A helical minibinder against an Hpt domain

The site on this target, an Hpt domain-containing protein from Planctomycetota, poses a problem of mixed chemistry. Its helices present a stretch of glycine, alanine and serine, where there is little side chain to grasp and the backbone lies exposed. Basic residues flank one side, and nonpolar residues bordered by carboxylates flank the other. A binder must cover all this while compensating the polar groups it takes away from water.

The target sequence: MPPVESNRTYERNRVVSKNRTGDASMSIPEKLVSDLIAEDPDMIDIVEEFVATLSNRVGEFQEAHEKLDWELLATLAHRLKGAGGSYGYGPLSELGAEMETAFRQQQAEQFQQWMQQLERLAQAARKGLEGAT

The starting binder, of 88 residues: SEEDLEEDFEEYMEVAIKAAEKMKEGNKEKAVRVLYKLFKNFYERALESGEPNAEEYIEKFKDFLEELIDAFPDEELKELFREMLEEG

The two are predicted to dock like this:
Amino acid sequence: MPPVESNRTYERNRVVSKNRTGDASMSIPEKLVSDLIAEDPDMIDIVEEFVATLSNRVGEFQEAHEKLDWELLATLAHRLKGAGGSYGYGPLSELGAEMETAFRQQQAEQFQQWMQQLERLAQAARKGLEGAT
Amino acid sequence: SEEDLEEDFEEYMEVAIKAAEKMKEGNKEKAVRVLYKLFKNFYERALESGEPNAEEYIEKFKDFLEELIDAFPDEELKELFREMLEEG
């Protein structure tokens, strides 16, 4: 009976980053692949549906921010945190968590930076889908 | 809030159902591994919520995943999922 190596976590879980010294807001990878696709490439259809929603979510955040609707902002951030986790995108979940904490304290000083990060993560996720097909 | 936790629970169930459909297509072991990944992710989120009923939702999600797997008469899949739960 052969010794079976552990089913190690996917090397693609790590952020694919260039060797850069940019600030934290600019450390987003060019390509981001869902943990679910890493486990099973056939999940791509399901994950594509989620990724397609990300641009609409940016708009929802912007509308809520214009109204200073802190409860809605926190709810939107919580939903991004949850959906990021359930669809296998840790960085999206982390961004949602950061925003949720701030919005519950009625703080939005970094709002434009967060929207830029969300847009860049959405672009990276779309590029990750192209590489998987 | 408990409403947020319930919303998370429903979303994870929805993704789990989609992943379980892969078992019908013959990629059963990978689908079970996806279900386990979903369980771990939900487990962490439920605990982070701080809600007093988080453990109840964790147990409900585990039971739901087991029901999805049990719908397929394949004892190896049930054992694979249980082994992953024990490994942590």

All structures here are models, and every verdict on binding is a prediction drawn from the modelled interface, with nothing measured. Each variant is compared with the parent, the best design up to that point. Substitutions always refer to the binder, which meets the target with its first two helices.

The first variant combines D8H and E11R, and predicted binding is essentially unchanged. Binder Asp8 hydrogen-bonds to target His78, whereas histidine rests against target His78, Lys81 and Gly82 without that bond. Glu11 lies against target Ala83, which the arginine only grazes. Gains and losses may cancel, and the parent is retained.

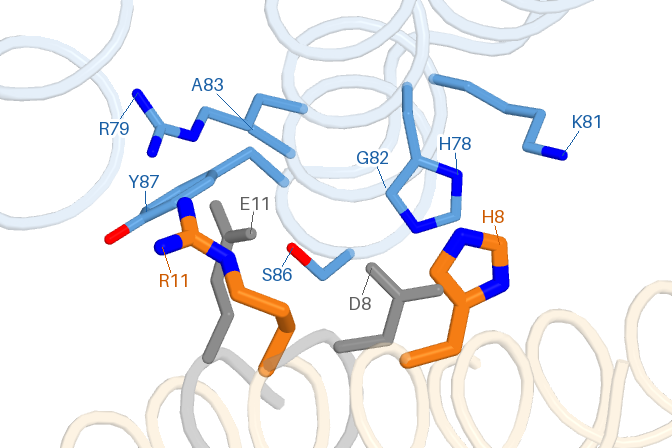
D8H and E11R near target His78, Lys81, Gly82 and Ala83, with old side chains gray, new ones orange and target residues blue. Each close-up shows one of several predicted models, with close polar atoms joined by dashes; the text counts only contacts that most of the models share.

D4L with K18R is predicted to make a superior binder. Asp4, early in the first helix, forms a salt bridge with target Arg104 but also sits near the like charge of target Glu100. Leucine removes that conflict, lies against target His78 and Arg104, and hydrogen-bonds to His78 through its backbone. Arg18 preserves what lysine did, contacting target Ile46, pairing with Glu49 and hydrogen-bonding to Tyr87. Relief of repulsion is a plausible cause, though neither substitution is tested alone. Both are carried forward.

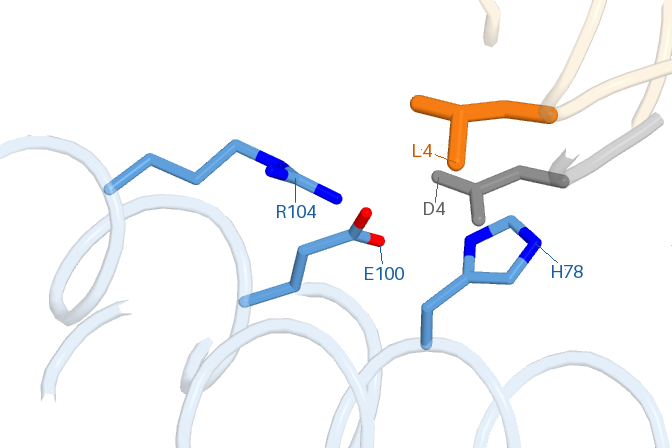
D4L beside target His78, Glu100 and Arg104.

Once Y12F and G88V are made, the binder is expected to grip far more loosely than the parent. Phenylalanine covers target Gly85 and Ser86 as tyrosine does, but lacks the hydroxyl to bond with the Ser86 backbone. Position 88, at the binder's end, has no lasting target contact with either residue. The lost bond may contribute, but the contacts hardly explain so large a decline.

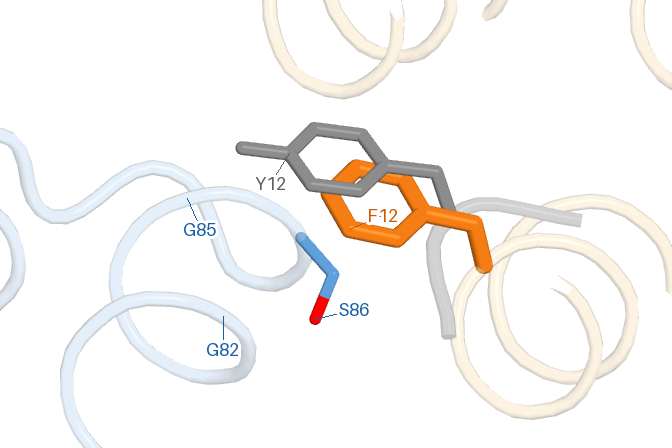
Y12F beside target Gly82, Gly85 and Ser86.

For R18L with K22Y, computed affinity falls steeply. In the parent, Arg18 and Lys22 form salt bridges with target Glu49 and Asp45 respectively, and both touch target Ile46. Neither replacement can pair with a carboxylate. The variant cannot be placed reliably on the target, so the importance of these charges is an inference from the parent.

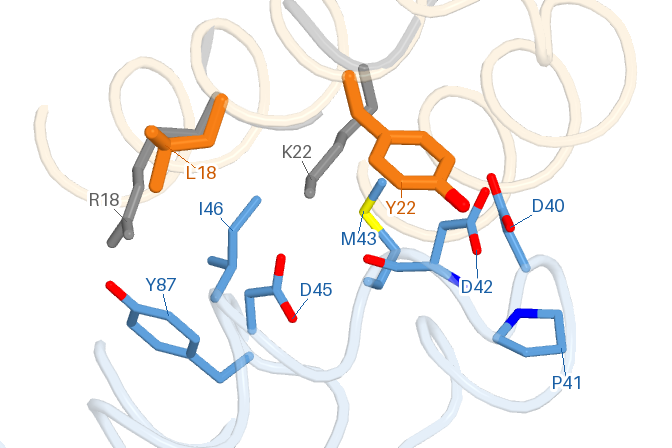
R18L and K22Y, laid onto the parent's pose, near target Asp42, Asp45, Ile46 and Tyr87.

With E7L and Y12W, predicted binding is greatly weakened. Glu7 touches target His78, while leucine finds no stable partner. The larger indole at position 12 still covers target Gly85 and Ser86 but loses the backbone hydrogen bond. Bonds from binder Glu11 and Asn41 to the same target stretch also vanish, suggesting a disturbed fit.

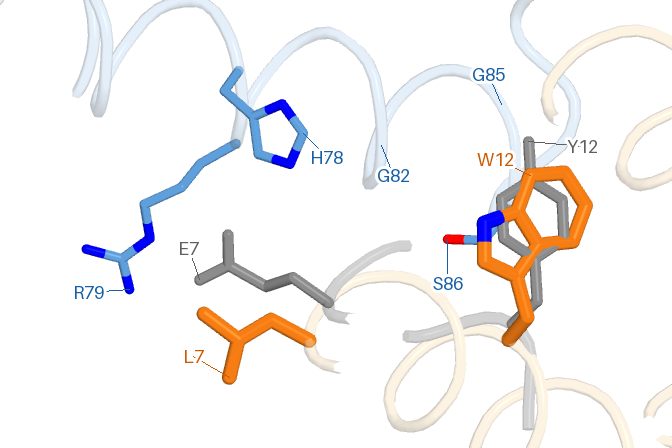
E7L and Y12W near target His78, Arg79, Gly85 and Ser86.

Y12T with R18M yields a binder predicted to be inferior to the parent. Threonine hydrogen-bonds to target Ser86 but gives up the ring's cover of Gly85. Methionine keeps the contact with target Ile46 while forfeiting the polar links to Glu49 and Tyr87. It thus imitates only the greasy stem of arginine, which may be insufficient here.

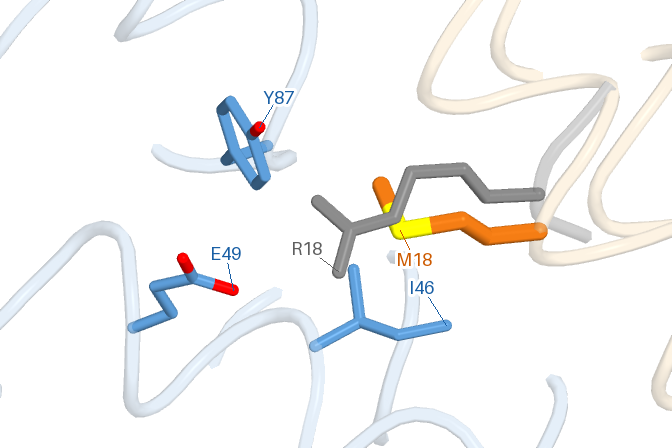
R18M beside target Ile46, Glu49 and Tyr87.

After R18Q and K30V, the modelled grip is much looser. Glutamine can donate hydrogen bonds but cannot replace the salt bridge to target Glu49, and valine is much shorter than Lys30, which reaches target Asp40 from the second helix. No dependable arrangement of the complex emerges. Every variant that neutralizes position 18 has fared poorly, although each carries a second change.

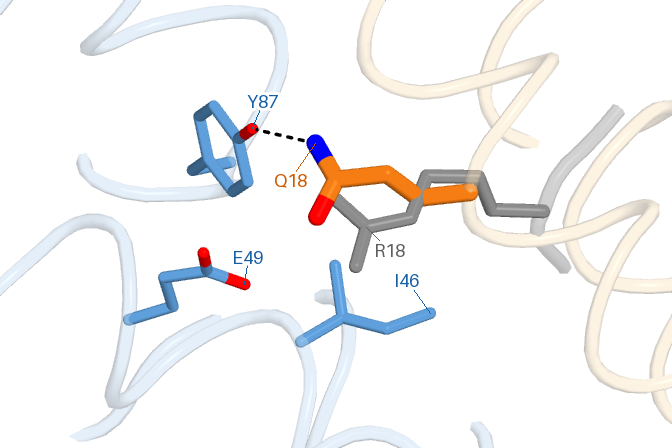
R18Q beside target Ile46, Glu49 and Tyr87.

V15L with R33Y sends predicted affinity sharply down. Val15 fits against target Ser86 and Tyr87 in the middle of the interface, while Arg33 merely brushes target Glu39. Leucine may be too long for that central space, but the model settles on no trustworthy binding mode that could confirm it.

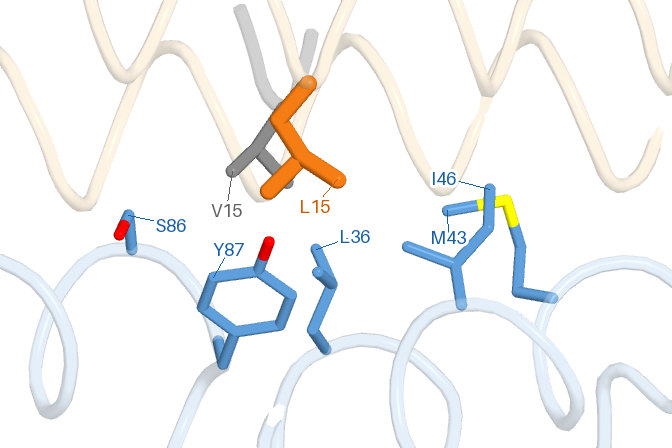
V15L among target Leu36, Met43, Ile46, Ser86 and Tyr87.

A19V with N41A improves predicted binding. Valine keeps alanine's contact with target Met43 and offers more nonpolar surface to that flexible side chain. On the second helix, Ala41 surrenders asparagine's hydrogen bond to the backbone of target Gly85 and only skims that residue. The bond is therefore dispensable in this setting, perhaps because it scarcely repays the cost of desolvating an amide. The pair enters the parent, with the credit undivided.

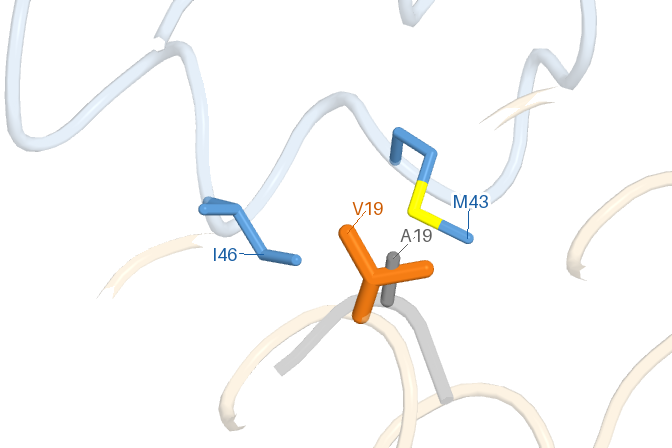
A19V beside target Met43 and Ile46.

V19Q and R33K together are expected to make a far inferior binder. Glutamine puts a polar amide where valine meets target Met43, and lysine shortens the side chain that lies against target Glu39. Since R33K conserves charge, a mismatch at position 19 is the likelier cause, but the variant has no reliable modelled position from which to judge.

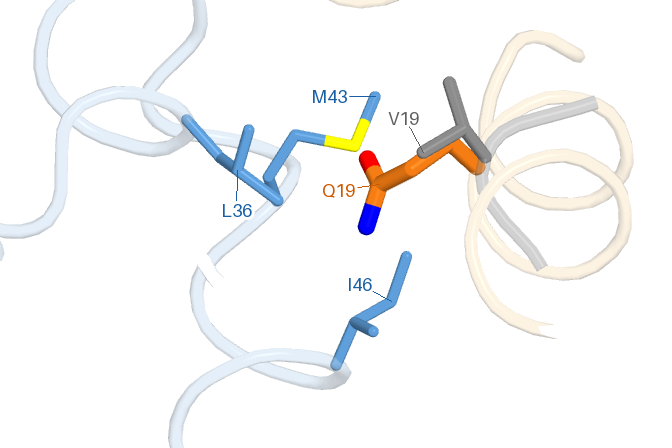
V19Q, laid onto the parent's pose, near target Leu36, Met43 and Ile46.

Given Y12I and K37G, the binder is predicted to hold the target much less tightly. Isoleucine touches target Ser86 but not Gly85, whereas the flat ring spans both. Glycine deletes the salt bridge from Lys37 to target Glu39 and tends to destabilize helices. Hydrogen bonds from binder Leu4 and Arg18 are lost too, so the disturbance extends beyond the substituted positions.

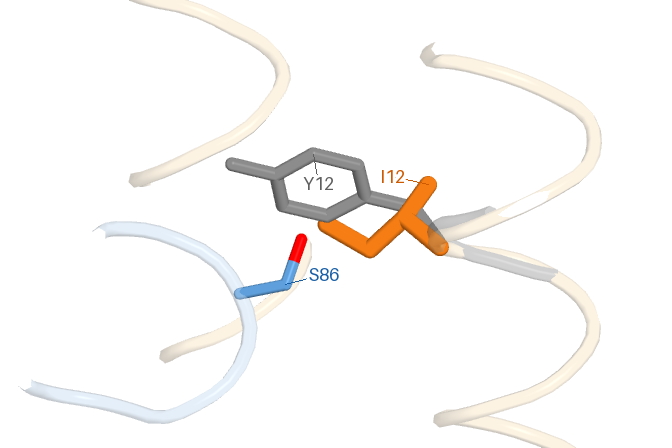
Y12I beside target Ser86, with the parent laid onto the new pose.

For E7D with Y12D, computed affinity stays about level. The shorter Asp7 maintains the salt bridge to target Arg79, and Asp12 exchanges ring contact for a hydrogen bond to target Ser86. The binder shifts, gaining a bond from its Arg45 to the backbone of target Gly82 while its Glu11 loses contacts. An aromatic residue at position 12 is thus not obligatory, possibly because the new placement compensates. The parent stands.

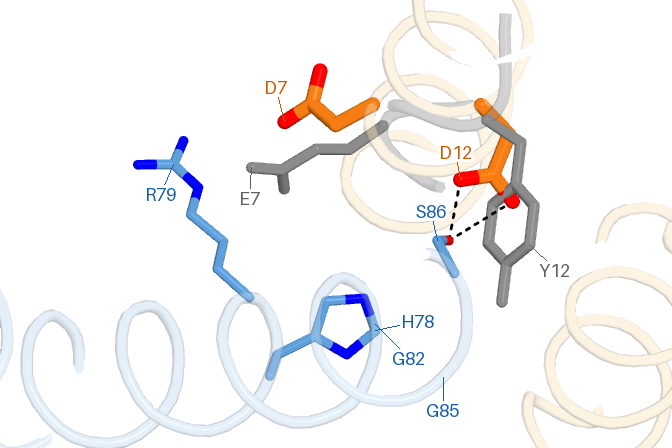
E7D and Y12D near target His78, Arg79, Gly85 and Ser86.

Y12F with R45I strengthens predicted binding. In this parent Tyr12 no longer bonds to the target backbone, so phenylalanine preserves the cover of target Gly85 and Ser86 with no such bond to lose. Arg45 lies against target Lys81, a like charge, and isoleucine removes the repulsion while only lightly touching the target. Binder Ala41 now settles against target Gly85, although Arg18 loses its bond to target Tyr87. The contrast with the earlier Y12F variant suggests that background and accompanying substitution matter. Both changes are kept.

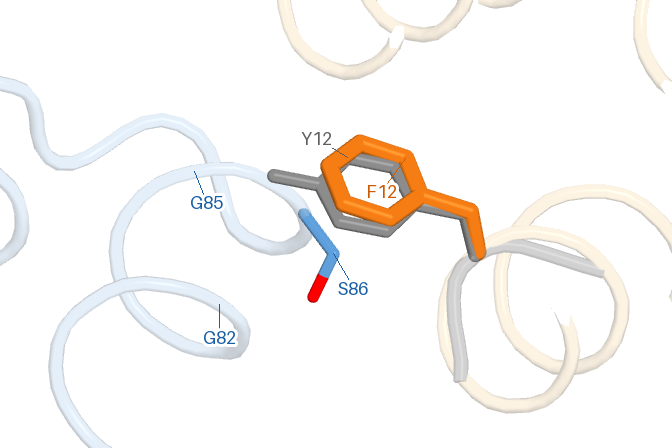
Y12F beside target Gly82, Gly85 and Ser86, with the parent laid onto the new pose.

R33N with E51L leaves the binder inferior to the parent in the model. Asparagine hydrogen-bonds to target Glu39, which arginine only brushes, and loop position 51 stays clear of the target. The contacts do not explain the decline, though losing a positive charge near an acidic patch could play a part.

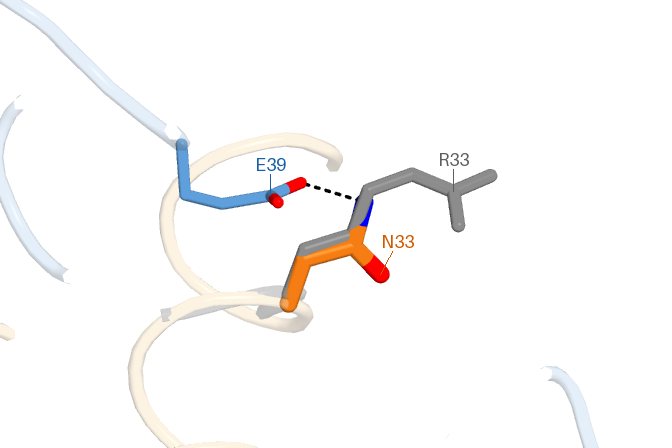
R33N beside target Glu39.

Once E6Q and M23K are introduced, the expected grip loosens. Position 6 remains out of contact. Lys23, unlike methionine, reaches the target, forming salt bridges with Asp40 and Asp42 and touching Met43. Neighboring binder Lys22, however, loses its bond to the target Asp42 backbone and its contact with Ile46. The new ion pairs may displace more useful interactions.

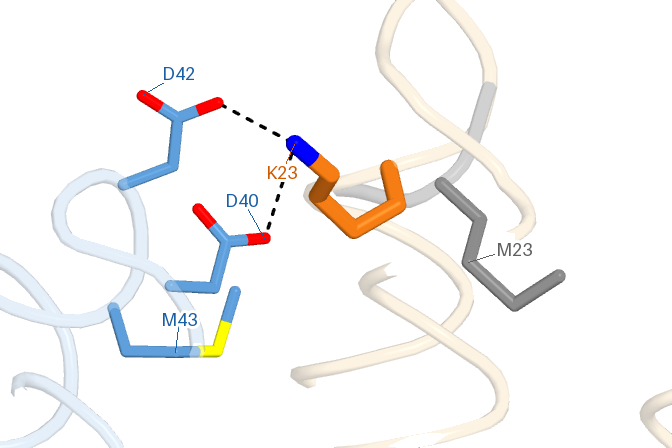
M23K near target Asp40, Asp42 and Met43.

With E11L and V34L, predicted affinity drops. Leu11 touches target Ala83 and Ser86 but cannot make glutamate's hydrogen bond to the Ala83 backbone. Leu34 adds target Glu39 to valine's contacts with Leu36 and Met43, while binder Leu38 loses touch with target Leu36. Either the missing bond or altered packing could be responsible.

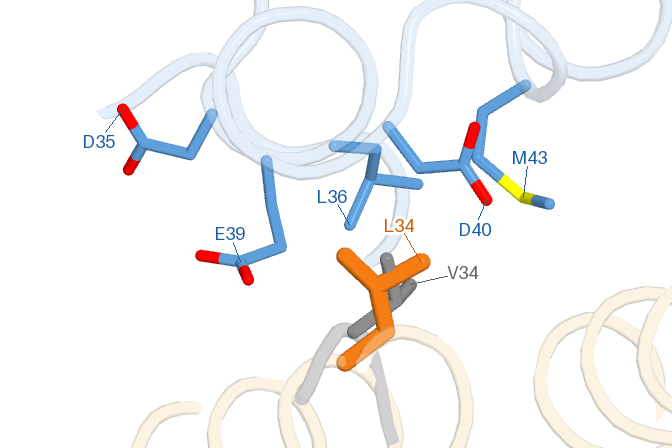
V34L among target Leu36, Glu39 and Met43.

V34L paired with E44K also weakens predicted binding. Position 44 is marginal to the interface, grazing target Ser6 before and Glu94 after. Leu34 again reaches target Glu39, and binder Leu38 again parts from target Leu36; binder Val19 also loses target Met43. The recurring loss suggests that leucine at 34 crowds its neighbors off the nonpolar patch.

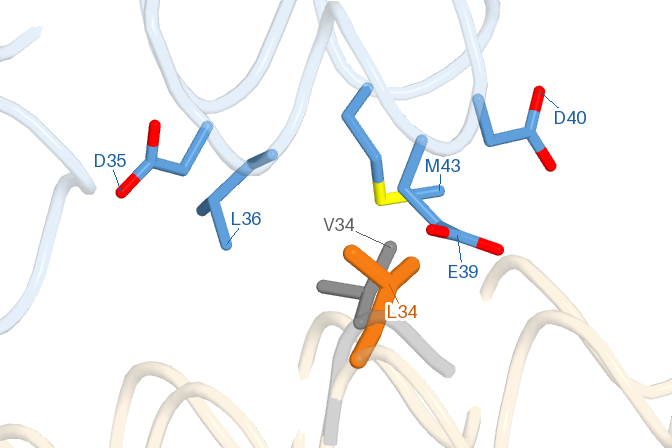
V34L near target Leu36, Glu39, Asp40 and Met43.

The best design carries D4L, Y12F, K18R, A19V, N41A and R45I. It has a confidently modelled interface and is predicted to bind far better than the starting binder.

Its sequence: SEELLEEDFEEFMEVAIRVAEKMKEGNKEKAVRVLYKLFKAFYEIALESGEPNAEEYIEKFKDFLEELIDAFPDEELKELFREMLEEG

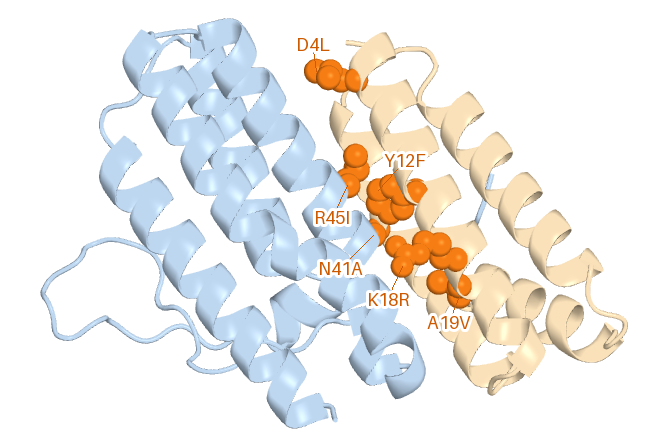
The final complex, with the target pale blue, the binder pale orange and side chains that differ from the start as orange spheres.

For this target, the predictions favor a compact nonpolar center: Val15 against target Tyr87, Val19 and Val34 against target Met43, and Val34 and Leu38 against target Leu36. Over target Gly85 and Ser86 they favor a phenyl ring at position 12, with a small residue at 41. Around this center, they favor long cations at 18 and 22 for target Glu49 and Asp45, and an acid at 7 for target Arg79. Asp8 and Glu11 supply hydrogen bonds to target His78 and the Ala83 backbone, while Lys30 and Lys37 meet target Asp40 and Glu39. Nonpolar residues are preferred at 4 and 45, where the original charges faced like charges on target Glu100 and Lys81.

With the caution that every substitution was tested in a pair, the predictions argue against neutralizing position 18, enlarging 15 or 34, making 19 polar, and adding contacts at the rim that cost existing ones nearby.